# Side-chain changes in a minibinder against a Seminavis robusta transcription factor

The target is a transcription factor from Seminavis robusta, possibly a single domain of it: MSNPSRAQEPAIRLPPTISLCIDAQRQRFPGLLHMVLSRASSGIDPDTEAIVSFQDHGRAFRIHNQEQFCERVLPVLFLEAMSWNDFLEQLRRFGFRRLTNAGPDQGAFYHLHFSHHQPQLAEHIVYNETEIAPLDRPGPNLALIHPTP

The starting design is a helical minibinder of 92 residues: MSEELEKRIKEFLKALKEDDEALEFILKQAEKIDIDELAEILFDYLEGIDPEAEKYLPEYKEFAKRIAKRIINAVKLFGKDALEKAKEFLKV

Structure prediction before any mutation:
Amino acid sequence: MSNPSRAQEPAIRLPPTISLCIDAQRQRFPGLLHMVLSRASSGIDPDTEAIVSFQDHGRAFRIHNQEQFCERVLPVLFLEAMSWNDFLEQLRRFGFRRLTNAGPDQGAFYHLHFSHHQPQLAEHIVYNETEIAPLDRPGPNLALIHPTP
Amino acid sequence: MSEELEKRIKEFLKALKEDDEALEFILKQAEKIDIDELAEILFDYLEGIDPEAEKYLPEYKEFAKRIAKRIINAVKLFGKDALEKAKEFLKV
């Protein structure tokens, strides 16, 4: 560890250029989320699986432990400091829904292009800054796609 | 000015992503040290690649802390796979 002679750290405002770099990195979010979920659902990482995992059919995911997700996962997904509500807004801006369907997928997060079995589709999930739908909405009946044995 | 800082931060991320030896060292340290300690290592790396680093010192310190937090949490999540995955979350 070096001993630099620089002054005590001052109060730092985020300059606009750092904000723009953070915004460019934001588009990486869907792919990074998929990487984390694939790890969590691989069977080799039960600690992460206890925090977040794909549903059995692979077309939606569930956050099991909100506090641990915010502490351990969000810093990997975003360079910005994120609260839970900030994260929900990001999901909404990327076009995810929190399913209101009655049944096993209620409360799980869904996007048409977010599939465990088709990771390349995540590249098509884009951030919308303007007109967006509410987060809590019904979606397709996912229980019929890949029923668990 | 703001355009110049953005260029420099992109050069930092690209340099780190492409420097396997530095990245392996940083990931190994991330297993052992906290965020503030890793941020110091990243900041020293940034100073080494940018001869005009003094102009952006507060910004570079803040950015180094954010990257350090990401790296430490990525090492916790990905374990031995962290090197392979690290290049994905350093893409610009």
């Amino acid at each position: 560890m070096s001993n630099p002679s620089r002054a005590q750290e001052p109060a730092i405002r985020l300059p606009p250029t750092i904000s723009l770099c953070i915004d460019a990195q934001r588009q990486r979010f869907p792919g990074l989320l998929h990487m984390v979920l694939s790890r969590a659902s691989s069977g080799i990482d039960p600690d992460t699986e206890a925090i977040v995992s794909f549903q059995d059919h692979g077309r939606a995911f569930r956050i099991h432990n909100q506090e641990q997700f915010c502490e351990r996962v969000l810093p990997v997904l975003f360079l910005e400091a994120m609260s839970w509500n900030d994260f929900l807004e990001q999901l909404r801006r990327f076009g995810f829904r929190r399913l209101t369907n009655a049944g096993p997928d209620q409360g799980a997060f869904y996007h048409l292009h977010f599939s465990h079995h088709q990771p390349q589709l995540a590249e098509h999930i884009v951030y919308n800054e303007t007109e967006i739908a509410p987060l809590d909405r019904p979606g397709p009946n996912l229980a019929l796609i890949h029923p668990t044995p | 000015m703001s355009e110049e800082l953005e260029k420099r931060i992109k050069e930092f991320l690209k340099a780190l992503k492409e420097d396997d030896e530095a990245l392996e060292f940083i990931l190994k340290q991330a297993e052992k040290i906290d965020i503030d300690e890793l941020a110091e290592i990243l900041f020293d790396y940034l100073e080494g690649i940018d001869p005009e680093a003094e102009k952006y010192l507060p910004e570079y310190k803040e950015f180094a802390k954010r990257i350090a937090k990401r790296i430490i949490n990525a090492v916790k999540l990905f374990g031995k796979d962290a090197l392979e995955k690290a290049k994905e979350f350093l893409k610009v």

The site combines a hydrophobic surface, formed by the target's Leu32, Met35, Val36, Pro75, Val76 and Leu79, with polar Gln25, charged Arg28 and Arg39, and a loop around Thr17. Binder helices 4 and 5 cover the hydrophobic surface, while helix 1 meets the loop.

All structures and binding effects here are model predictions, not experimental findings. Each step is compared with the baseline, the best design so far.

## Step 1: S2D and A74V

The predicted effect of S2D with A74V is favorable, and both enter the baseline. On helix 4, Ala74 only grazes the target's Val76, whereas the larger Val74 packs against it. Loop residue 2 loosens its contact with the target's Thr17. Better hydrophobic filling is a plausible cause, though neither change is tested alone.

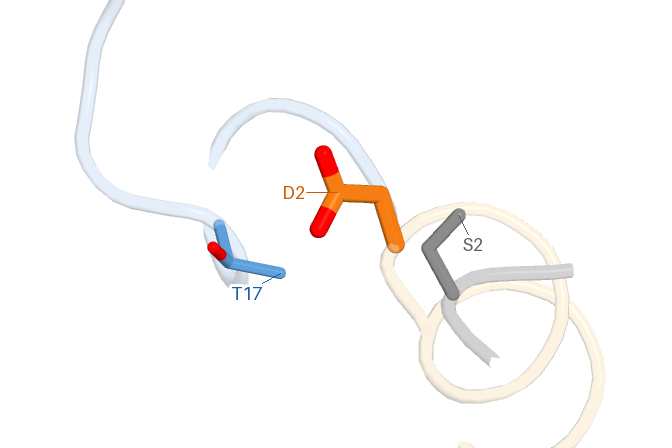
S2D beside the target's Thr17, with the old side chain gray, the new one orange and target residues blue. Throughout, dashed lines are the polar contacts of just the one model drawn; the text follows the consensus of the predictions, so the two can differ.

## Step 2: F43Y

The F43Y variant's predicted affinity stays level with the baseline, which is kept. Neither ring at this helix 3 position holds a steady target contact, so the added hydroxyl presumably has little to act on.

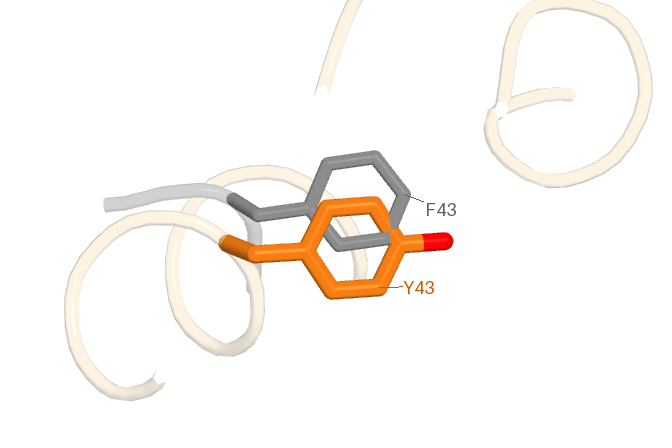
F43Y, with no target residue near enough to draw.

## Step 3: L5I and E6A

In the model, L5I with E6A appears neutral, and neither is retained. These helix 1 positions keep their respective target partners, Thr17 and Leu20, suggesting that the contacts tolerate some variation in side chain.

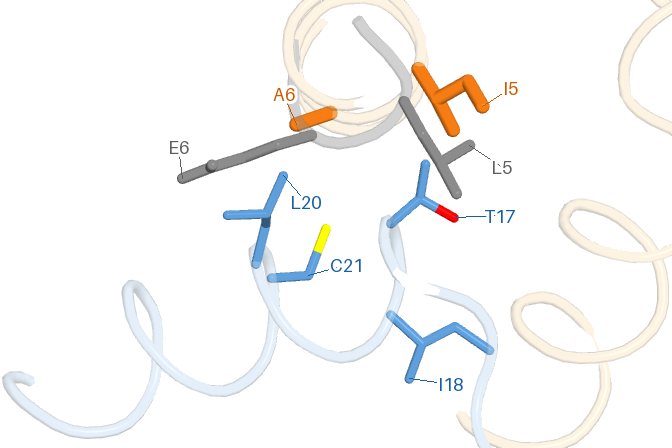
L5I and E6A with the target's Thr17, Ile18, Leu20 and Cys21.

## Step 4: L5I, R70F and N73A

The variant with L5I, R70F and N73A is expected to bind on par with the baseline, which stands. On helix 4, Phe70 preserves packing on the target's Val76 and Leu79 but gives up arginine's hydrogen bonds to Gln25 and the target backbone. Residue 73 trades the target's Arg72 for Pro75, and Ile5 only brushes Thr17. Gains and losses may cancel.

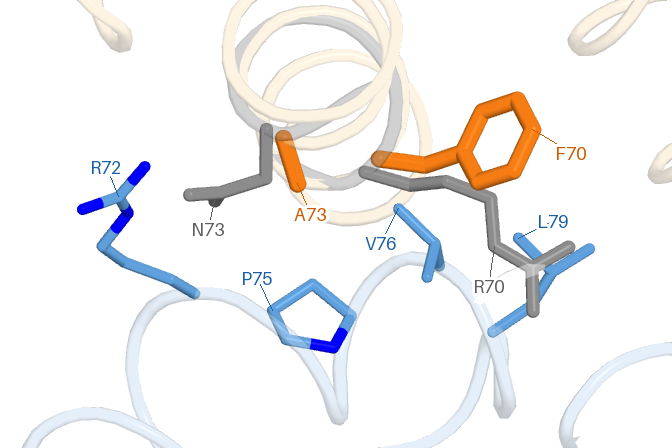
R70F and N73A near the target's Arg72, Pro75, Val76 and Leu79, with the old binder overlaid on the new pose.

## Step 5: L57Y

The computed effect of L57Y is neutral, leaving the baseline unchanged. Neither leucine nor tyrosine at this helix 4 position touches the target steadily.

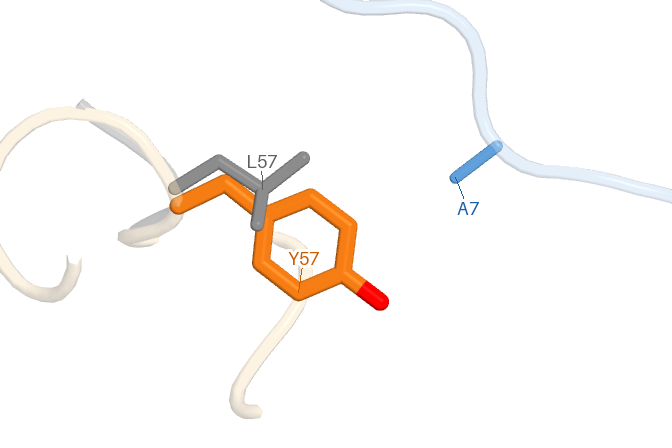
L57Y near the target's Ala7, with the old binder overlaid on the new pose.

## Step 6: L57Y, N73A and K85F

With L57Y, N73A and K85F, predicted affinity rises above the baseline, and all three carry forward. On helix 5, Lys85 hardly reaches the target's Met35, but Phe85 nestles against Leu32, Met35, Val36 and Val76. Ala73 again exchanges the target's Arg72 for Pro75, and Tyr57 makes no steady contact. Covering a hydrophobic patch with a ring is the likeliest explanation, although this step does not isolate it.

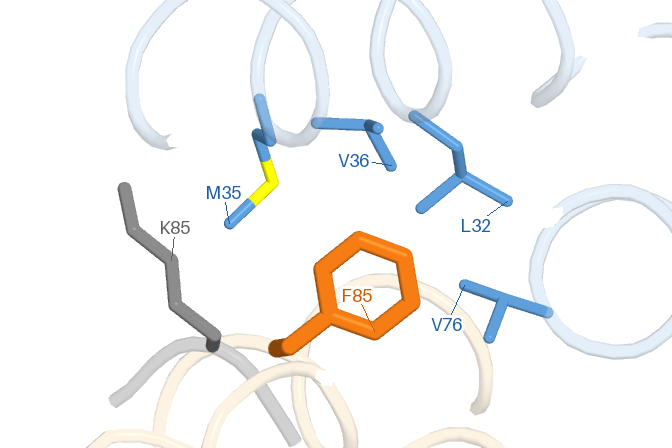
K85F with the target's Leu32, Met35, Val36 and Val76.

## Step 7: R66K and A73G

In the model, R66K with A73G appears to compromise binding, so both are dropped. On helix 4, Lys66 forms a salt bridge with the target's Glu80 but loses arginine's packing on Leu14 and Leu79. Gly73 lacks the methyl group that rested on the target's Pro75, and glycine tends to destabilize helices. The salt bridge apparently cannot compensate.

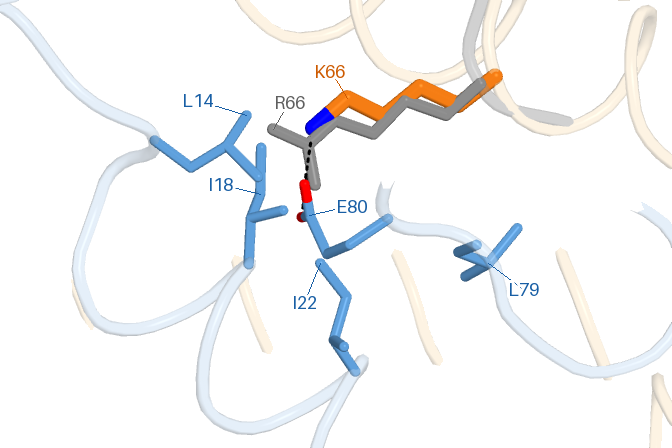
R66K among the target's Leu14, Ile18, Ile22, Leu79 and Glu80.

## Step 8: E62W, E84F and E88W

The variant with E62W, E84F and E88W is expected to bind more weakly than the baseline and is set aside. Trp62, on helix 4, extends its contact from the target's Leu14 to Ile18 and Ile22. On helix 5, Phe84 settles onto the target's Met35, while Trp88 replaces glutamate's salt bridge to Arg28 with a backbone hydrogen bond. Losing that charge pair, along with some helix 4 packing, may outweigh the added hydrophobic contact.

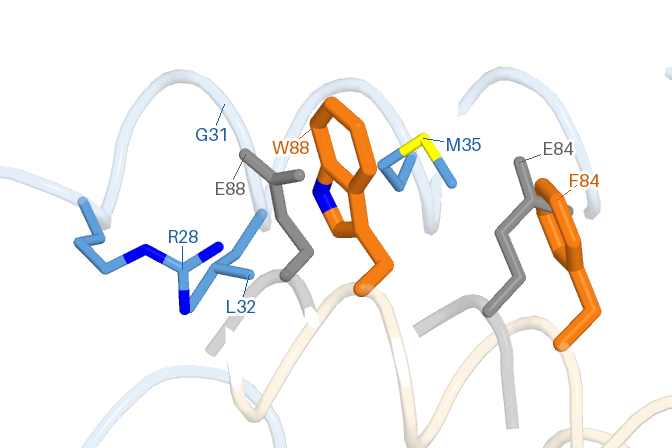
E88W and E84F with the target's Arg28, Gly31, Leu32 and Met35.

## Step 9: L77H and E88W

The predicted effect of L77H with E88W is strongly detrimental, and neither is kept. Leu77, on helix 4, lies against the target's Val36, Thr48 and Val76, with a backbone hydrogen bond to Arg39. His77 offers only a hydrogen bond to Thr48, and Trp88 again forfeits the salt bridge to the target's Arg28. A polar ring probably suits this mostly nonpolar spot poorly, but either change could contribute.

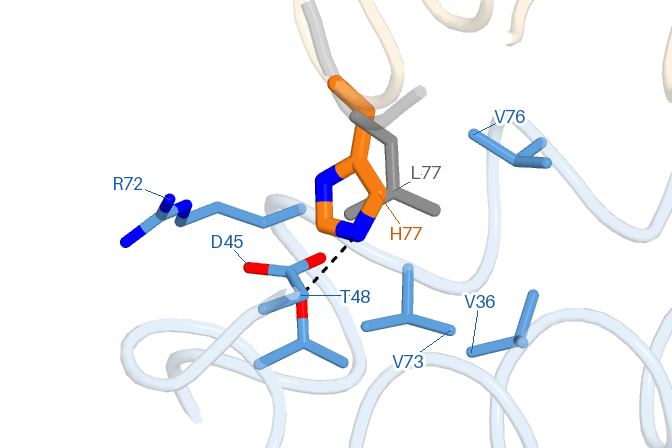
L77H among the target's Val36, Asp45, Thr48, Arg72, Val73 and Val76.

## Step 10: L5F, R66F and V74L

With L5F, R66F and V74L, predicted affinity sinks below the baseline, which stays. Phe5 keeps the target's Thr17 but loses Pro15. Phe66 keeps the target's Leu79 and exchanges Leu14 for Ile18 and Glu80, while Leu74 touches Val76 as valine did. These contacts do not clearly explain the decline.

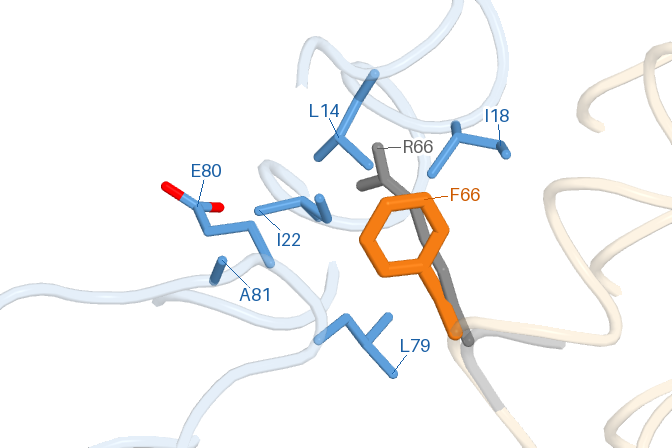
R66F among the target's Leu14, Ile18, Ile22, Leu79, Glu80 and Ala81.

## Step 11: L5I and E6K

In the model, L5I with E6K appears to weaken binding, and the pair is discarded. Ile5 loses the target's Pro15. Where Glu6 lay against the target's Thr17 and Leu20, Lys6 merely skims Leu20. Helix 1 seems to lose some grip on this loop.

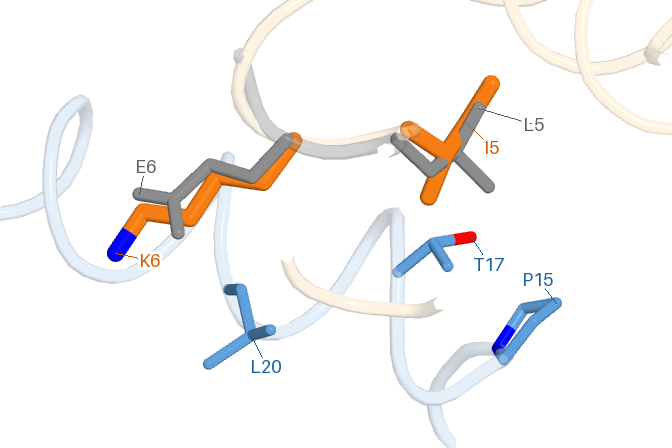
L5I and E6K with the target's Pro15, Thr17 and Leu20.

## Step 12: R70N

The R70N variant is expected to bind more strongly and becomes the baseline. Arg70 hydrogen-bonds to the target's Gln25 and the backbone of Val76 and Leu77. Asn70 instead bonds to the backbone of the target's Pro75 and Phe78 and packs on Leu79. This lone change earns the credit, perhaps because a short amide satisfies backbone groups without pinning down a long, flexible chain. Phenylalanine, tried in step 4, cannot make such side-chain bonds.

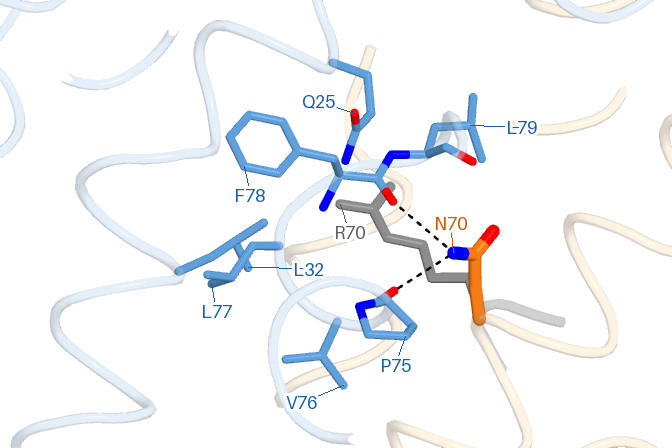
R70N with the target's Gln25, Leu32 and residues Pro75 through Leu79.

## Step 13: L13F and K80D

The computed effect of L13F with K80D is neutral, so neither carries forward. Leu13, on helix 1, only grazes the target's Leu79, whereas Phe13 reaches Ile22 and Gln25. Loop residue 80 has no steady contact either way. The binder shifts, and its Phe63 and Arg66 lose the target's Leu79, possibly offsetting the new packing.

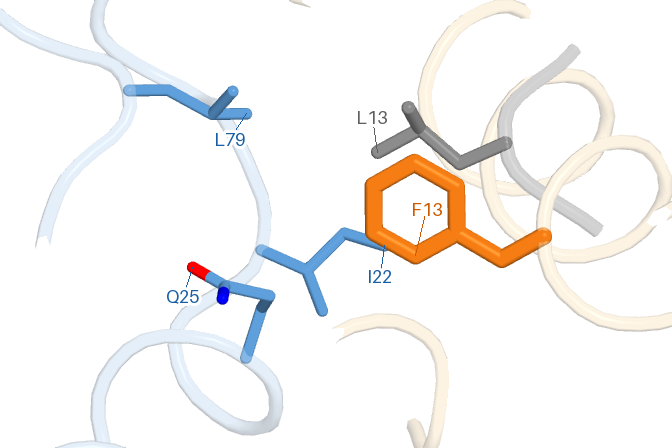
L13F with the target's Ile22, Gln25 and Leu79.

## Step 14: E6K and K61D

With E6K and K61D, predicted affinity climbs above the baseline, and both are adopted. The binder repositions, and residue 6 moves from the target's Cys21 to Ile22, which the binder's Lys10 also meets. Lysine's long hydrocarbon stem can supply such packing. Residue 61, on helix 4, has no steady contact before or after. Since E6K belonged to a less favorable pair in step 11, any benefit probably depends on its context.

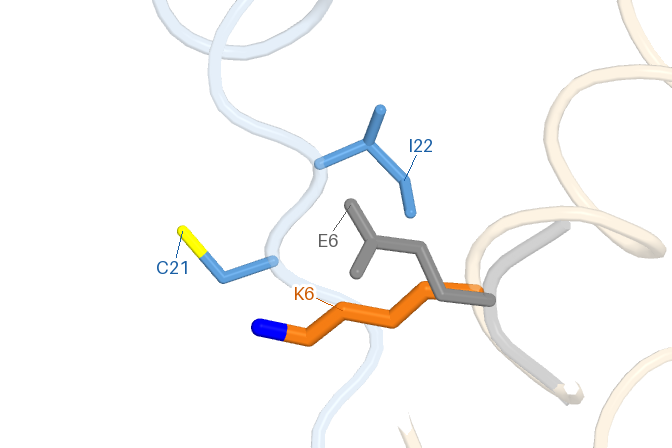
E6K beside the target's Cys21 and Ile22.

## Step 15: F85N

In the model, F85N appears to compromise binding severely, so phenylalanine stays. Small, polar Asn85 keeps the target's Met35 but loses Leu32, Val36 and Val76. Because the change is made alone, it supports the inference from step 6 that this patch needs a large nonpolar side chain.

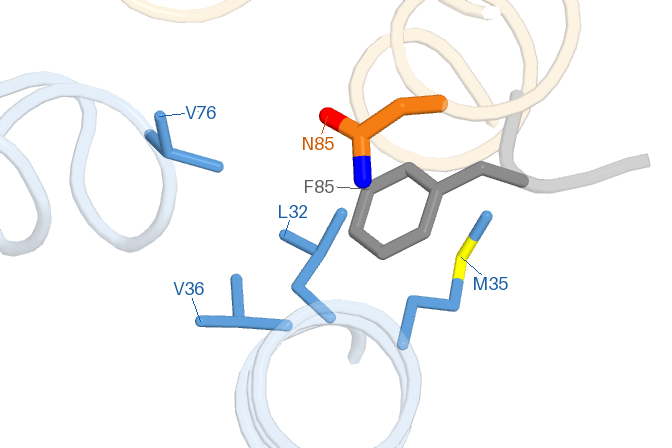
F85N with the target's Leu32, Met35, Val36 and Val76.

## Step 16: E84D and F85Y

The variant with E84D and F85Y is expected to bind far more weakly than the baseline and is dropped. Residue 84 scarcely touches the target's Met35 in either form. Tyr85 retains the target's Leu32, Met35 and Val76 and hydrogen-bonds to the Val76 backbone, but loses Val36 as the binder shifts. Accommodating the hydroxyl may disturb the fit, though aspartate could also weaken helix 5.

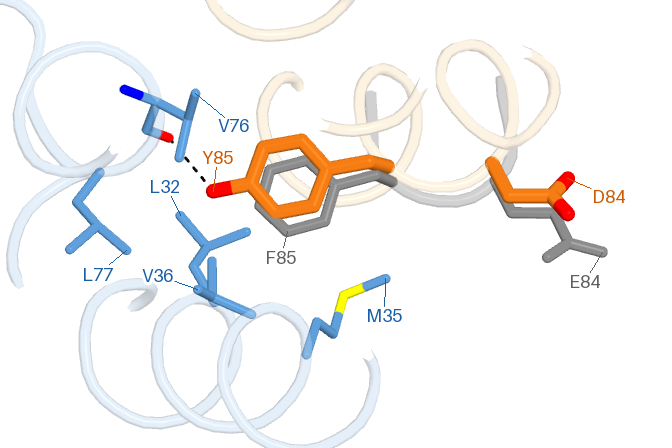
F85Y and E84D with the target's Leu32, Met35, Val36, Val76 and Leu77.

## Step 17: F89Y and K91P

The predicted effect of F89Y with K91P is strongly unfavorable, and the baseline holds. Phe89, on helix 5, packs against the target's Leu32, Val76, Phe78 and Leu79 and makes a backbone hydrogen bond to Gln25. As the binder shifts, Tyr89 keeps only Leu32 of these, turning toward Arg28, Gly31 and Met35. Loop residue 91 moves from the target's Arg28 to Gln25, removing a like-charge pairing. Leaving the hydrophobic cluster probably costs more than that relief provides, though proline may share responsibility.

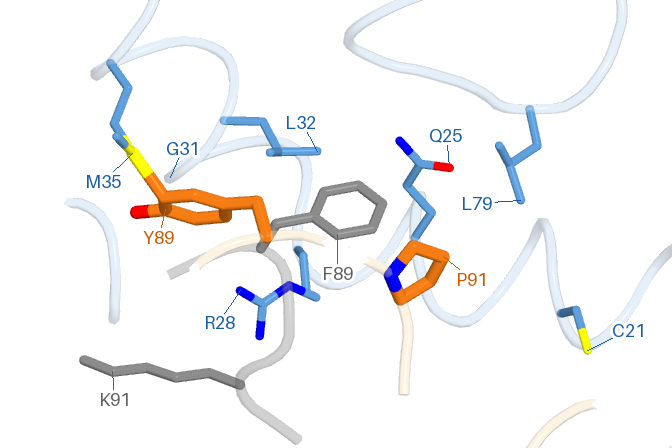
F89Y and K91P with target residues including Gln25, Arg28, Leu32, Met35 and Leu79.

## Step 18: D81Y

The D81Y variant's predicted affinity matches the baseline, which is kept. Loop residue Asp81 forms a salt bridge with the target's Arg39, which Tyr81 only brushes. The bridge seems dispensable, perhaps because water competes for both charges.

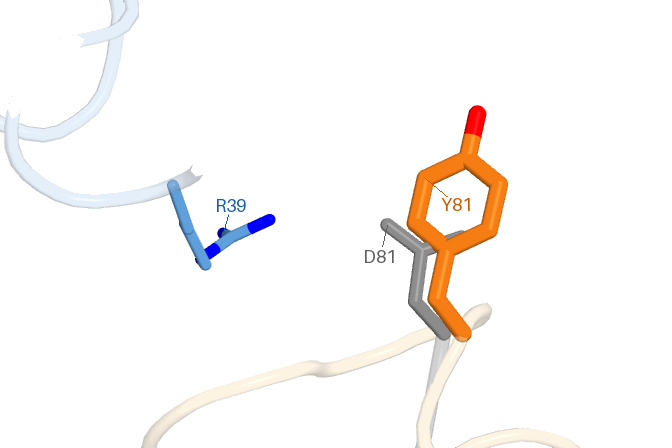
D81Y beside the target's Arg39.

## The resulting design

The best design overall comes from step 14 and carries S2D, E6K, L57Y, K61D, R70N, N73A, A74V and K85F. It has a confidently modelled interface and is predicted to bind far better than the start.

Its sequence is: MDEELKKRIKEFLKALKEDDEALEFILKQAEKIDIDELAEILFDYLEGIDPEAEKYYPEYDEFAKRIAKNIIAVVKLFGKDALEFAKEFLKV

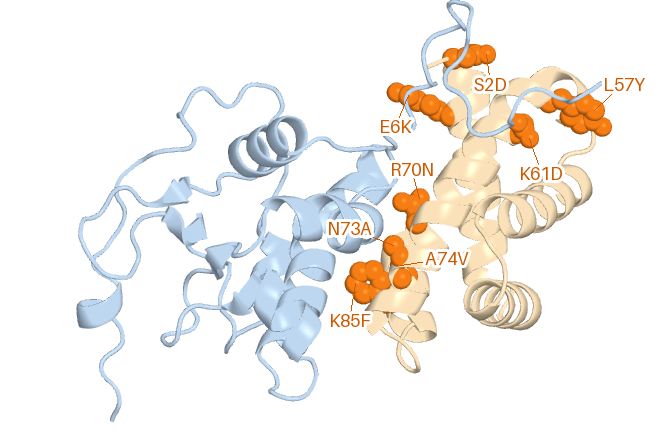
The whole final complex, with the target pale blue, the binder pale orange and side chains that differ from the start as orange spheres.

## What this target wants from a binder

The predictions favor a hydrophobic core built on binder helices 4 and 5. The clearest preference is phenylalanine at 85, covering the target's Leu32, Met35, Val36 and Val76. Binder Phe89, Leu77 and Val74 also gather around Val76, though their evidence comes from combined changes. Binder Phe78 covers the target's Met35, Val36 and Arg39 but is never varied.

Around that core, the predictions favor asparagine at binder position 70 for hydrogen bonds to the target backbone. More tentatively, they favor Arg66 along the target's Leu79 to Ala81, Ala73 against Pro75, and Glu88 paired with Arg28. Binder positions 43, 57 and 81 accept tyrosine with little predicted effect.

They argue against polar groups at 77, 85 and 89, even a tyrosine hydroxyl on the latter two, and against trading Glu88 for aromatic bulk. A new hydrogen bond or salt bridge does not seem to repay lost hydrophobic packing here.